Interviewer: The starting design is a nanobody against large ribosomal subunit protein mL49 from Mucoromycotina.

The target sequence, possibly one domain of the protein, is: MLRSLTLLARRSYTTANNAPSYFVSRTSNNGIPVYTDFKNGGTQHLTIIRRIEGDAEALKNEIVALFPDAPSNFARVNPVNNHIILKGIHMNEIKEWLIQKGF

The nanobody sequence is: EVQLVESGGGLVQPGGSLTLSCAASGSISDGGIMAWYRQAPGKKRELVAEIFRSGGTDYMDSVKGRFTISRDNAKNSVYLQMNSLRAEDTAVYYCAAIDYDDDVNFYNHWGQGTLVTVSS

In silico complex, binder last:
Amino acid sequence: MLRSLTLLARRSYTTANNAPSYFVSRTSNNGIPVYTDFKNGGTQHLTIIRRIEGDAEALKNEIVALFPDAPSNFARVNPVNNHIILKGIHMNEIKEWLIQKGF
Amino acid sequence: EVQLVESGGGLVQPGGSLTLSCAASGSISDGGIMAWYRQAPGKKRELVAEIFRSGGTDYMDSVKGRFTISRDNAKNSVYLQMNSLRAEDTAVYYCAAIDYDDDVNFYNHWGQGTLVTVSS
Repeated sequence: MLRSLTLLARRSYTTANNAPSYFVSRTSNNGIPVYTDFKNGGTQHLTIIRRIEGDAEALKNEIVALFPDAPSNFARVNPVNNHIILKGIHMNEIKEWLIQKGF
Repeated sequence: EVQLVESGGGLVQPGGSLTLSCAASGSISDGGIMAWYRQAPGKKRELVAEIFRSGGTDYMDSVKGRFTISRDNAKNSVYLQMNSLRAEDTAVYYCAAIDYDDDVNFYNHWGQGTLVTVSS
């Protein structure tokens, strides 16, 4: 199918007609910008994706699809900072997926 | 109900240093993200630095190595040490606190801003 993400994203970028609707830039240390955080003594964990340019809602929807058993309140975009926030600890899975997409 | 109060802004010569402080009052979760944003005249507000509750930090590329963000979770306070200041660092600096709940709803809080002018 047409979902070869790394190849299509690269060609889409060069042709402009198929440009991705978002881009995730590496941190200043050349790392993938995915973090974990927790609240009130560590009983609540969040995964946060930052440095998203463009359509963060599109990226969020693709990531949510990786977790078919997730509850309906699993993920949200904060439009002030364009971060994606997910419930739980998913840093390694999301980093790996972003690398596979070519970011 | 939540107040963020910035201080430490002022006039400084290029190459100089300033320390910005921001104290939060009210019910801010100790797990939220605290950050400094800035806005120069005629430009969009931009993220300068942020710090997570866990102590992790990130910086915009142009300030890395010159600015250091830190926080005191017991006082709900965040600081920005600015060294080697340049004219392009001139802006109003805003403290922000961004909190999330169990349903991943977000709550954004802003200070009034403190002016930093870098001029010879």

How does it sit?

Designer: The structures are computed, and each change in binding reflects how a structure prediction model rates that variant's interface, with nothing measured. Numbering is sequential along each chain, without an antibody scheme. The nanobody lies across the target's strands and neighbouring loops. In CDR3, Y100, V104 and F106 pack against the target, while in CDR2, E50 and D58 form salt bridges with target R50.

Interviewer: What about R53F with D103L? Binder R53 grazes target D37 and F38, and D103 hydrogen-bonds to target N73 and, through its backbone, R76.

Designer: Predicted binding is about the same. F53 meets target D37 and F38, and L103 packs along target A75, R76 and I85 through K87. Binder V104 and N105 lose contacts, which may cancel the gains.

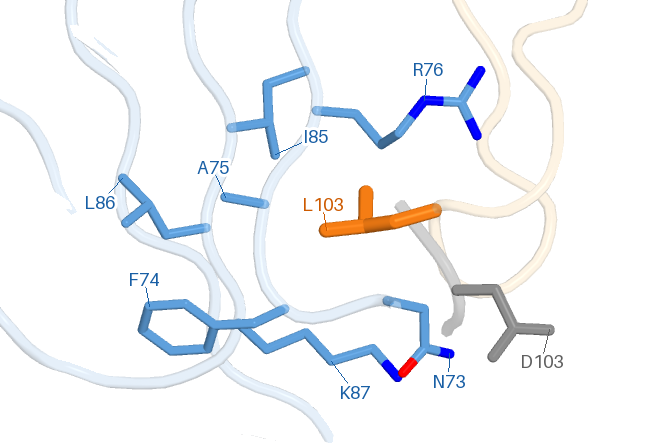
D103L, with the old side chain gray, the new one orange and target residues, including N73, R76 and K87, blue. The close-ups each come from a single predicted structure, whose polar contacts are dashed; the discussion ignores those that don't recur across predictions.

Interviewer: Binder F52 rests against target Y35 and I48. What does F52I do?

Designer: It leaves predicted binding essentially unchanged. Isoleucine only brushes target R50, so the ring's packing seems dispensable here.

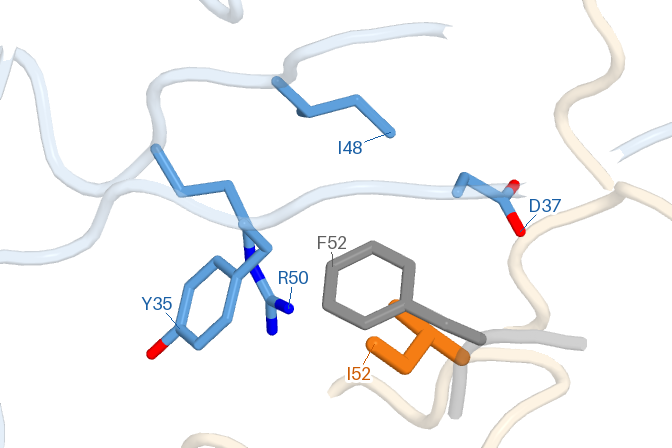
F52I with target Y35, I48 and R50.

Interviewer: And F52Y at that spot, with S54Y, where the serine skims target T36, D37 and F38?

Designer: Again the prediction hardly moves. Y52 packs against and hydrogen-bonds to target R50, apparently trading one contact for another, while Y54 just reaches target F38.

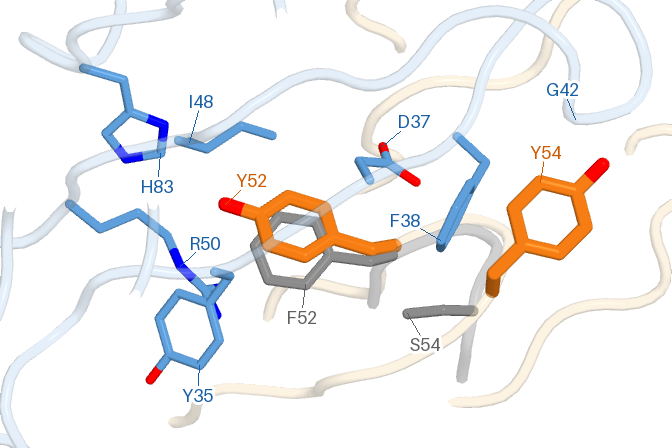
F52Y and S54Y with target Y35, F38 and R50.

Interviewer: Binder N105 hydrogen-bonds to target R76. How does N105E fare?

Designer: It is predicted to bind more weakly. An acid beside arginine sounds attractive, but no reliable pose emerges to explain the loss.

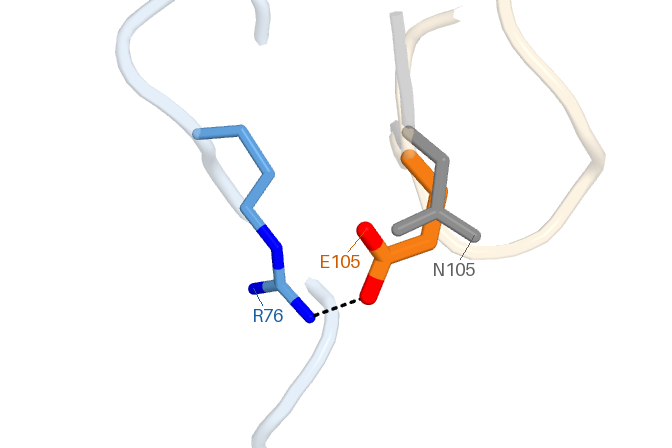
N105E with target R76.

Interviewer: What about D58E with Y100L? D58 pairs with target R50, while Y100 lies against target L46 and I85 and bonds through its backbone to K39.

Designer: The pair is predicted to bind more weakly. The model cannot place this design with confidence, and the two effects cannot be separated.

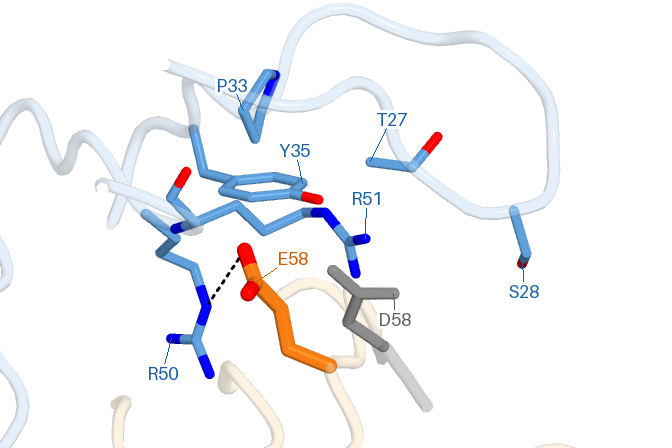
D58E with target S28, R50 and R51.

Interviewer: Suppose that tyrosine changes through Y100Q, alongside F106Y, where the phenylalanine covers target R76 through P79?

Designer: Weaker binding is predicted here too, with an uncertain pose. Losing the ring at 100 could be responsible, but so could adding a hydroxyl at 106.

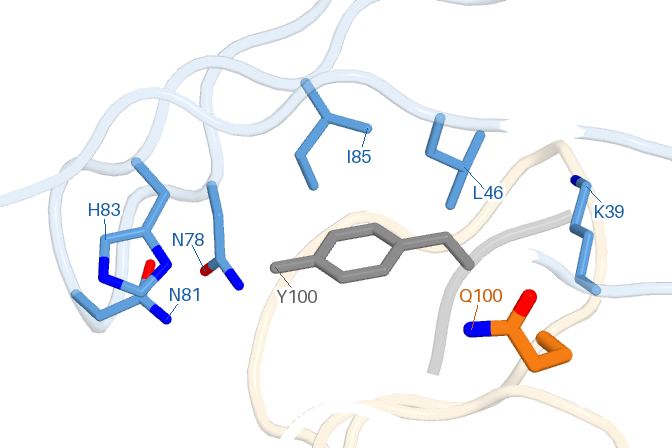
Y100Q with target L46, N78, H83 and I85.

Interviewer: Binder G31 and R53 both lightly touch target D37 and F38, and G31 also reaches K39. What happens with G31D and R53K?

Designer: Predicted binding stays level. D31 leans on target K39, and K53 finds no lasting partner. Contacts gained and lost elsewhere seem to balance.

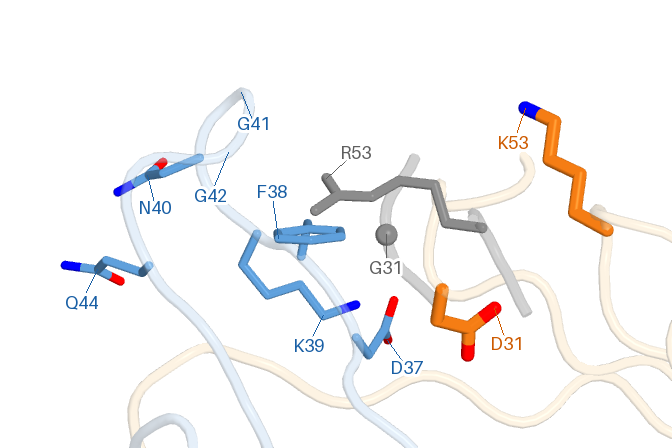
G31D and R53K with target D37, F38 and K39.

Interviewer: And V104K? The valine nestles against target A75, R76 and I85, with a backbone hydrogen bond to R76.

Designer: That design is predicted to bind more weakly. Its placement is unresolved, but a long, charged side chain probably suits this partly nonpolar patch poorly, especially near an arginine.

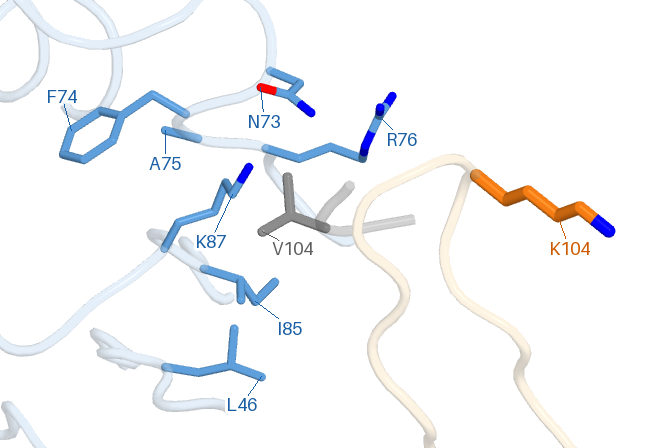
V104K laid onto the earlier design's pose, with target A75, R76 and I85.

Interviewer: What of E50R with F52M? Binder E50 forms a salt bridge to target R50, and F52 contacts target Y35 and I48.

Designer: The prediction is for weaker binding, without a dependable pose. Replacing a salt bridge with two positive charges is a likely cause, though methionine may contribute.

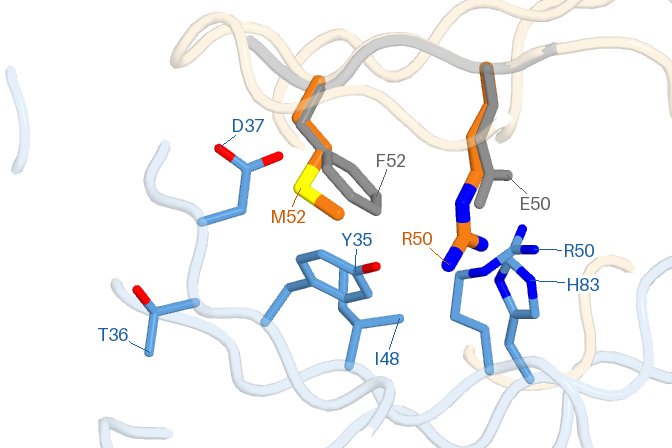
E50R and F52M laid onto the earlier design's pose, with target Y35, I48 and R50.

Interviewer: How about Y100R alone, replacing the ring beside target L46 and I85?

Designer: It is predicted to bind more weakly, so the starting design remains the running best. No trustworthy pose shows why, but those nonpolar neighbours plausibly prefer a ring to a charge.

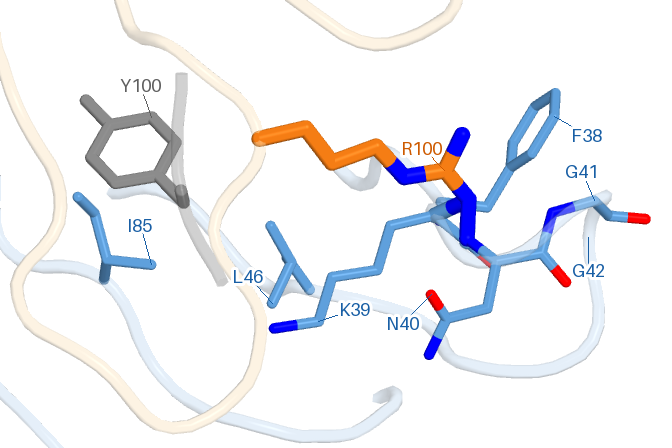
Y100R with target K39, L46 and I85.

Interviewer: Binder Y59 grazes target R51, and D102 hydrogen-bonds to target Q44. What do Y59V and D102Y do?

Designer: This design is predicted to bind more tightly and becomes the running best. V59 makes a backbone hydrogen bond to target R51, and Y102 spreads over target Q44, H45, L46 and K87. Binder Y100 trades packing on target L46 for N78. The broader coverage may help, though the mutations arrive together.

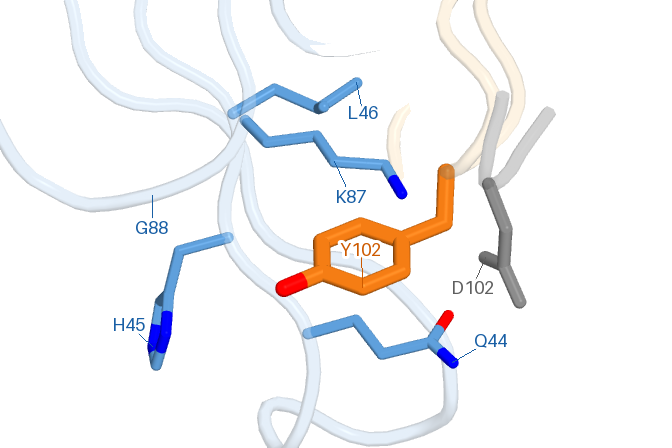
D102Y with target Q44, H45, L46 and K87.

Interviewer: On that background, what about G32T? The glycine brushes target D37 and K39.

Designer: Tighter binding is predicted, and G32T is carried forward. The contacts do not explain it: T32 has no consistent partner, and binder S29 loses a hydrogen bond to target K39.

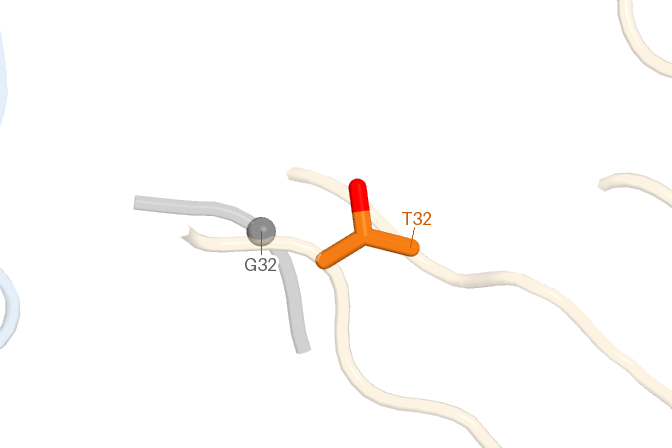
G32T, with no target residue close enough to be drawn.

Interviewer: And Y100M with F106E? Y100 now packs against target I48, N78, H83 and I85 and hydrogen-bonds to K39, N78, N81 and H83. F106 lies on target R76, N78 and P79.

Designer: That combination is predicted to bind far more weakly. There is no reliable pose, but removing both rings probably strips away much of the central packing.

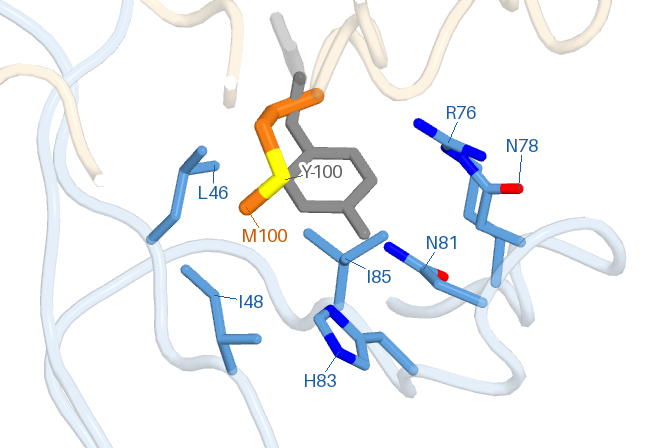
Y100M with target I48, N78, H83 and I85.

Interviewer: What if only that phenylalanine changes, through F106P?

Designer: Predicted binding is again far weaker. Proline still meets target R76 and N78 but loses P79, and binder Y100, Y102 and V104 each give up a contact. Its small ring and constrained backbone may disturb the whole loop.

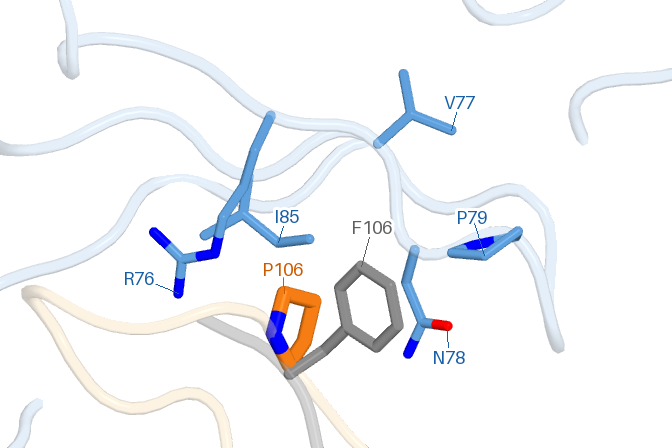
F106P with target R76, N78 and P79.

Interviewer: How about G31F with G56E? Binder G31 skims target D37 and K39, and G56 has no regular contact.

Designer: Together they give a design predicted to bind far more tightly, the new running best. Yet F31 has no steady partner, and E56 merely grazes target Y35. The gains lie nearby: binder T32 packs against and hydrogen-bonds to target D37, and binder R53 forms a salt bridge with it. Replacing flexible glycines may settle the loops, but neither mutation can take the credit alone.

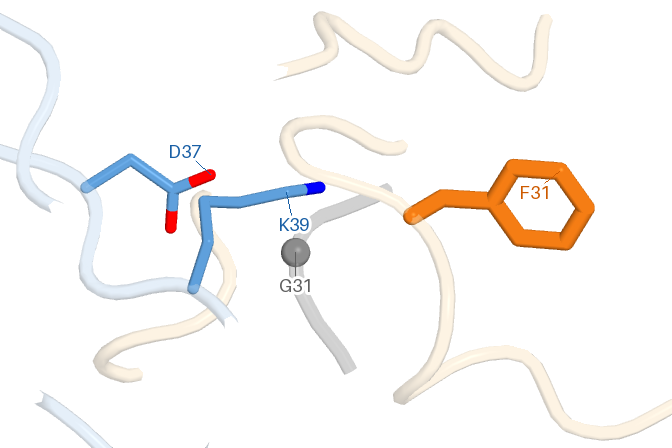
G31F with target D37 and K39.

Interviewer: What about F52S with the reversion V59Y? F52 now rests on target Y35 and R50, and V59 has its backbone bond to target R51.

Designer: This design is predicted to bind more weakly. S52 keeps target Y35 but loses R50, Y59 loses the backbone bond, and binder S54 lets go of target Y35. Either mutation could be loosening CDR2.

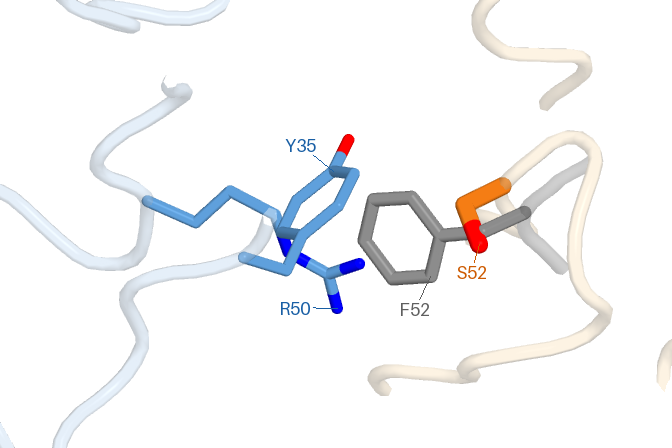
F52S with target Y35 and R50.

Interviewer: And Y102W, where the tyrosine covers target Q44, H45, L46 and K87?

Designer: With tryptophan, the nanobody is predicted to bind more weakly. W102 reaches further, to target N73 through R76, but leaves H45, and binder D103 loses its links to target N73 and K87. The larger ring may displace its neighbour, so wider contact need not help.

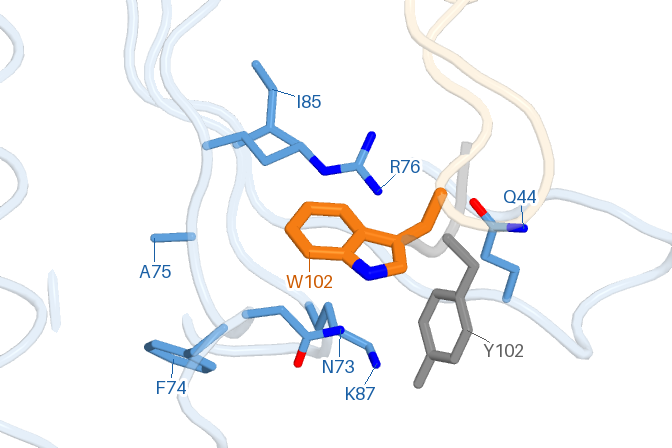
Y102W with target Q44, N73, R76 and K87.

Interviewer: What about Y100G with D103E? Y100 has its network around target N78 and H83, while D103 hydrogen-bonds to target N73 and forms a salt bridge with K87.

Designer: Far weaker binding is predicted, and the pose is uncertain. Losing the tyrosine side chain is the likelier cause, although the longer acid is never tested alone.

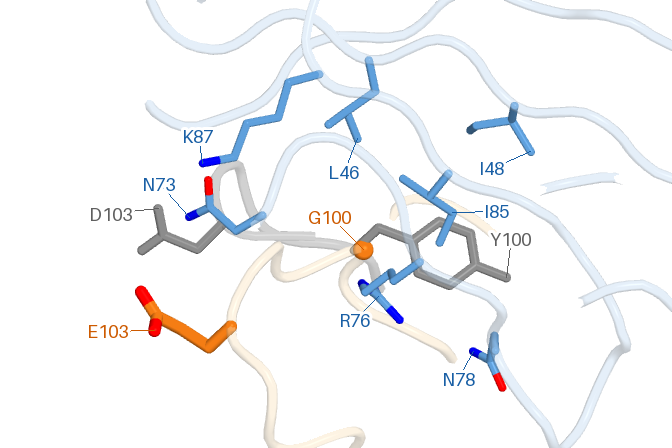
Y100G and D103E with target I48, N73, N78, I85 and K87.

Interviewer: Which design ranks highest overall?

Designer: The one carrying G31F, G32T, G56E, Y59V and D102Y. It is predicted to bind far more tightly than the start, with a confidently modelled interface.

Its sequence is: EVQLVESGGGLVQPGGSLTLSCAASGSISDFTIMAWYRQAPGKKRELVAEIFRSGETDVMDSVKGRFTISRDNAKNSVYLQMNSLRAEDTAVYYCAAIDYDYDVNFYNHWGQGTLVTVSS

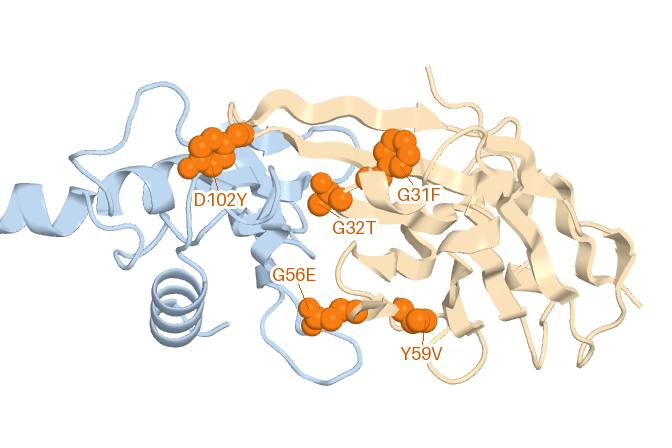
The whole final complex, with the target pale blue, the binder pale orange and side chains that differ from the start as orange spheres.

Interviewer: So what does this target want from a binder?

Designer: The predictions favor aromatic and nonpolar side chains in CDR3: tyrosine at 100 for packing and hydrogen bonds around target N78 and H83, valine at 104 against target A75 and I85, and phenylalanine at 106 over target R76 through P79. At binder 102 they prefer tyrosine to tryptophan, and at 105 asparagine to glutamate.

Around that core, the favored design matches charges. Binder E50, D58 and D61 face target R50 and R51, binder D99 pairs with target K39, and binder R53 with target D37. It keeps valine at 59 and replaces glycines at 31, 32 and 56, perhaps to shape the loops, though only G32T is assessed alone. Binder position 52 tolerates isoleucine or tyrosine in the starting background.

The predictions argue against positive charge at binder 100 or 104 and proline at 106. Every design lacking Y100 ranks lower, and reversing the charge of binder E50 also looks risky, although that evidence comes from a paired mutation.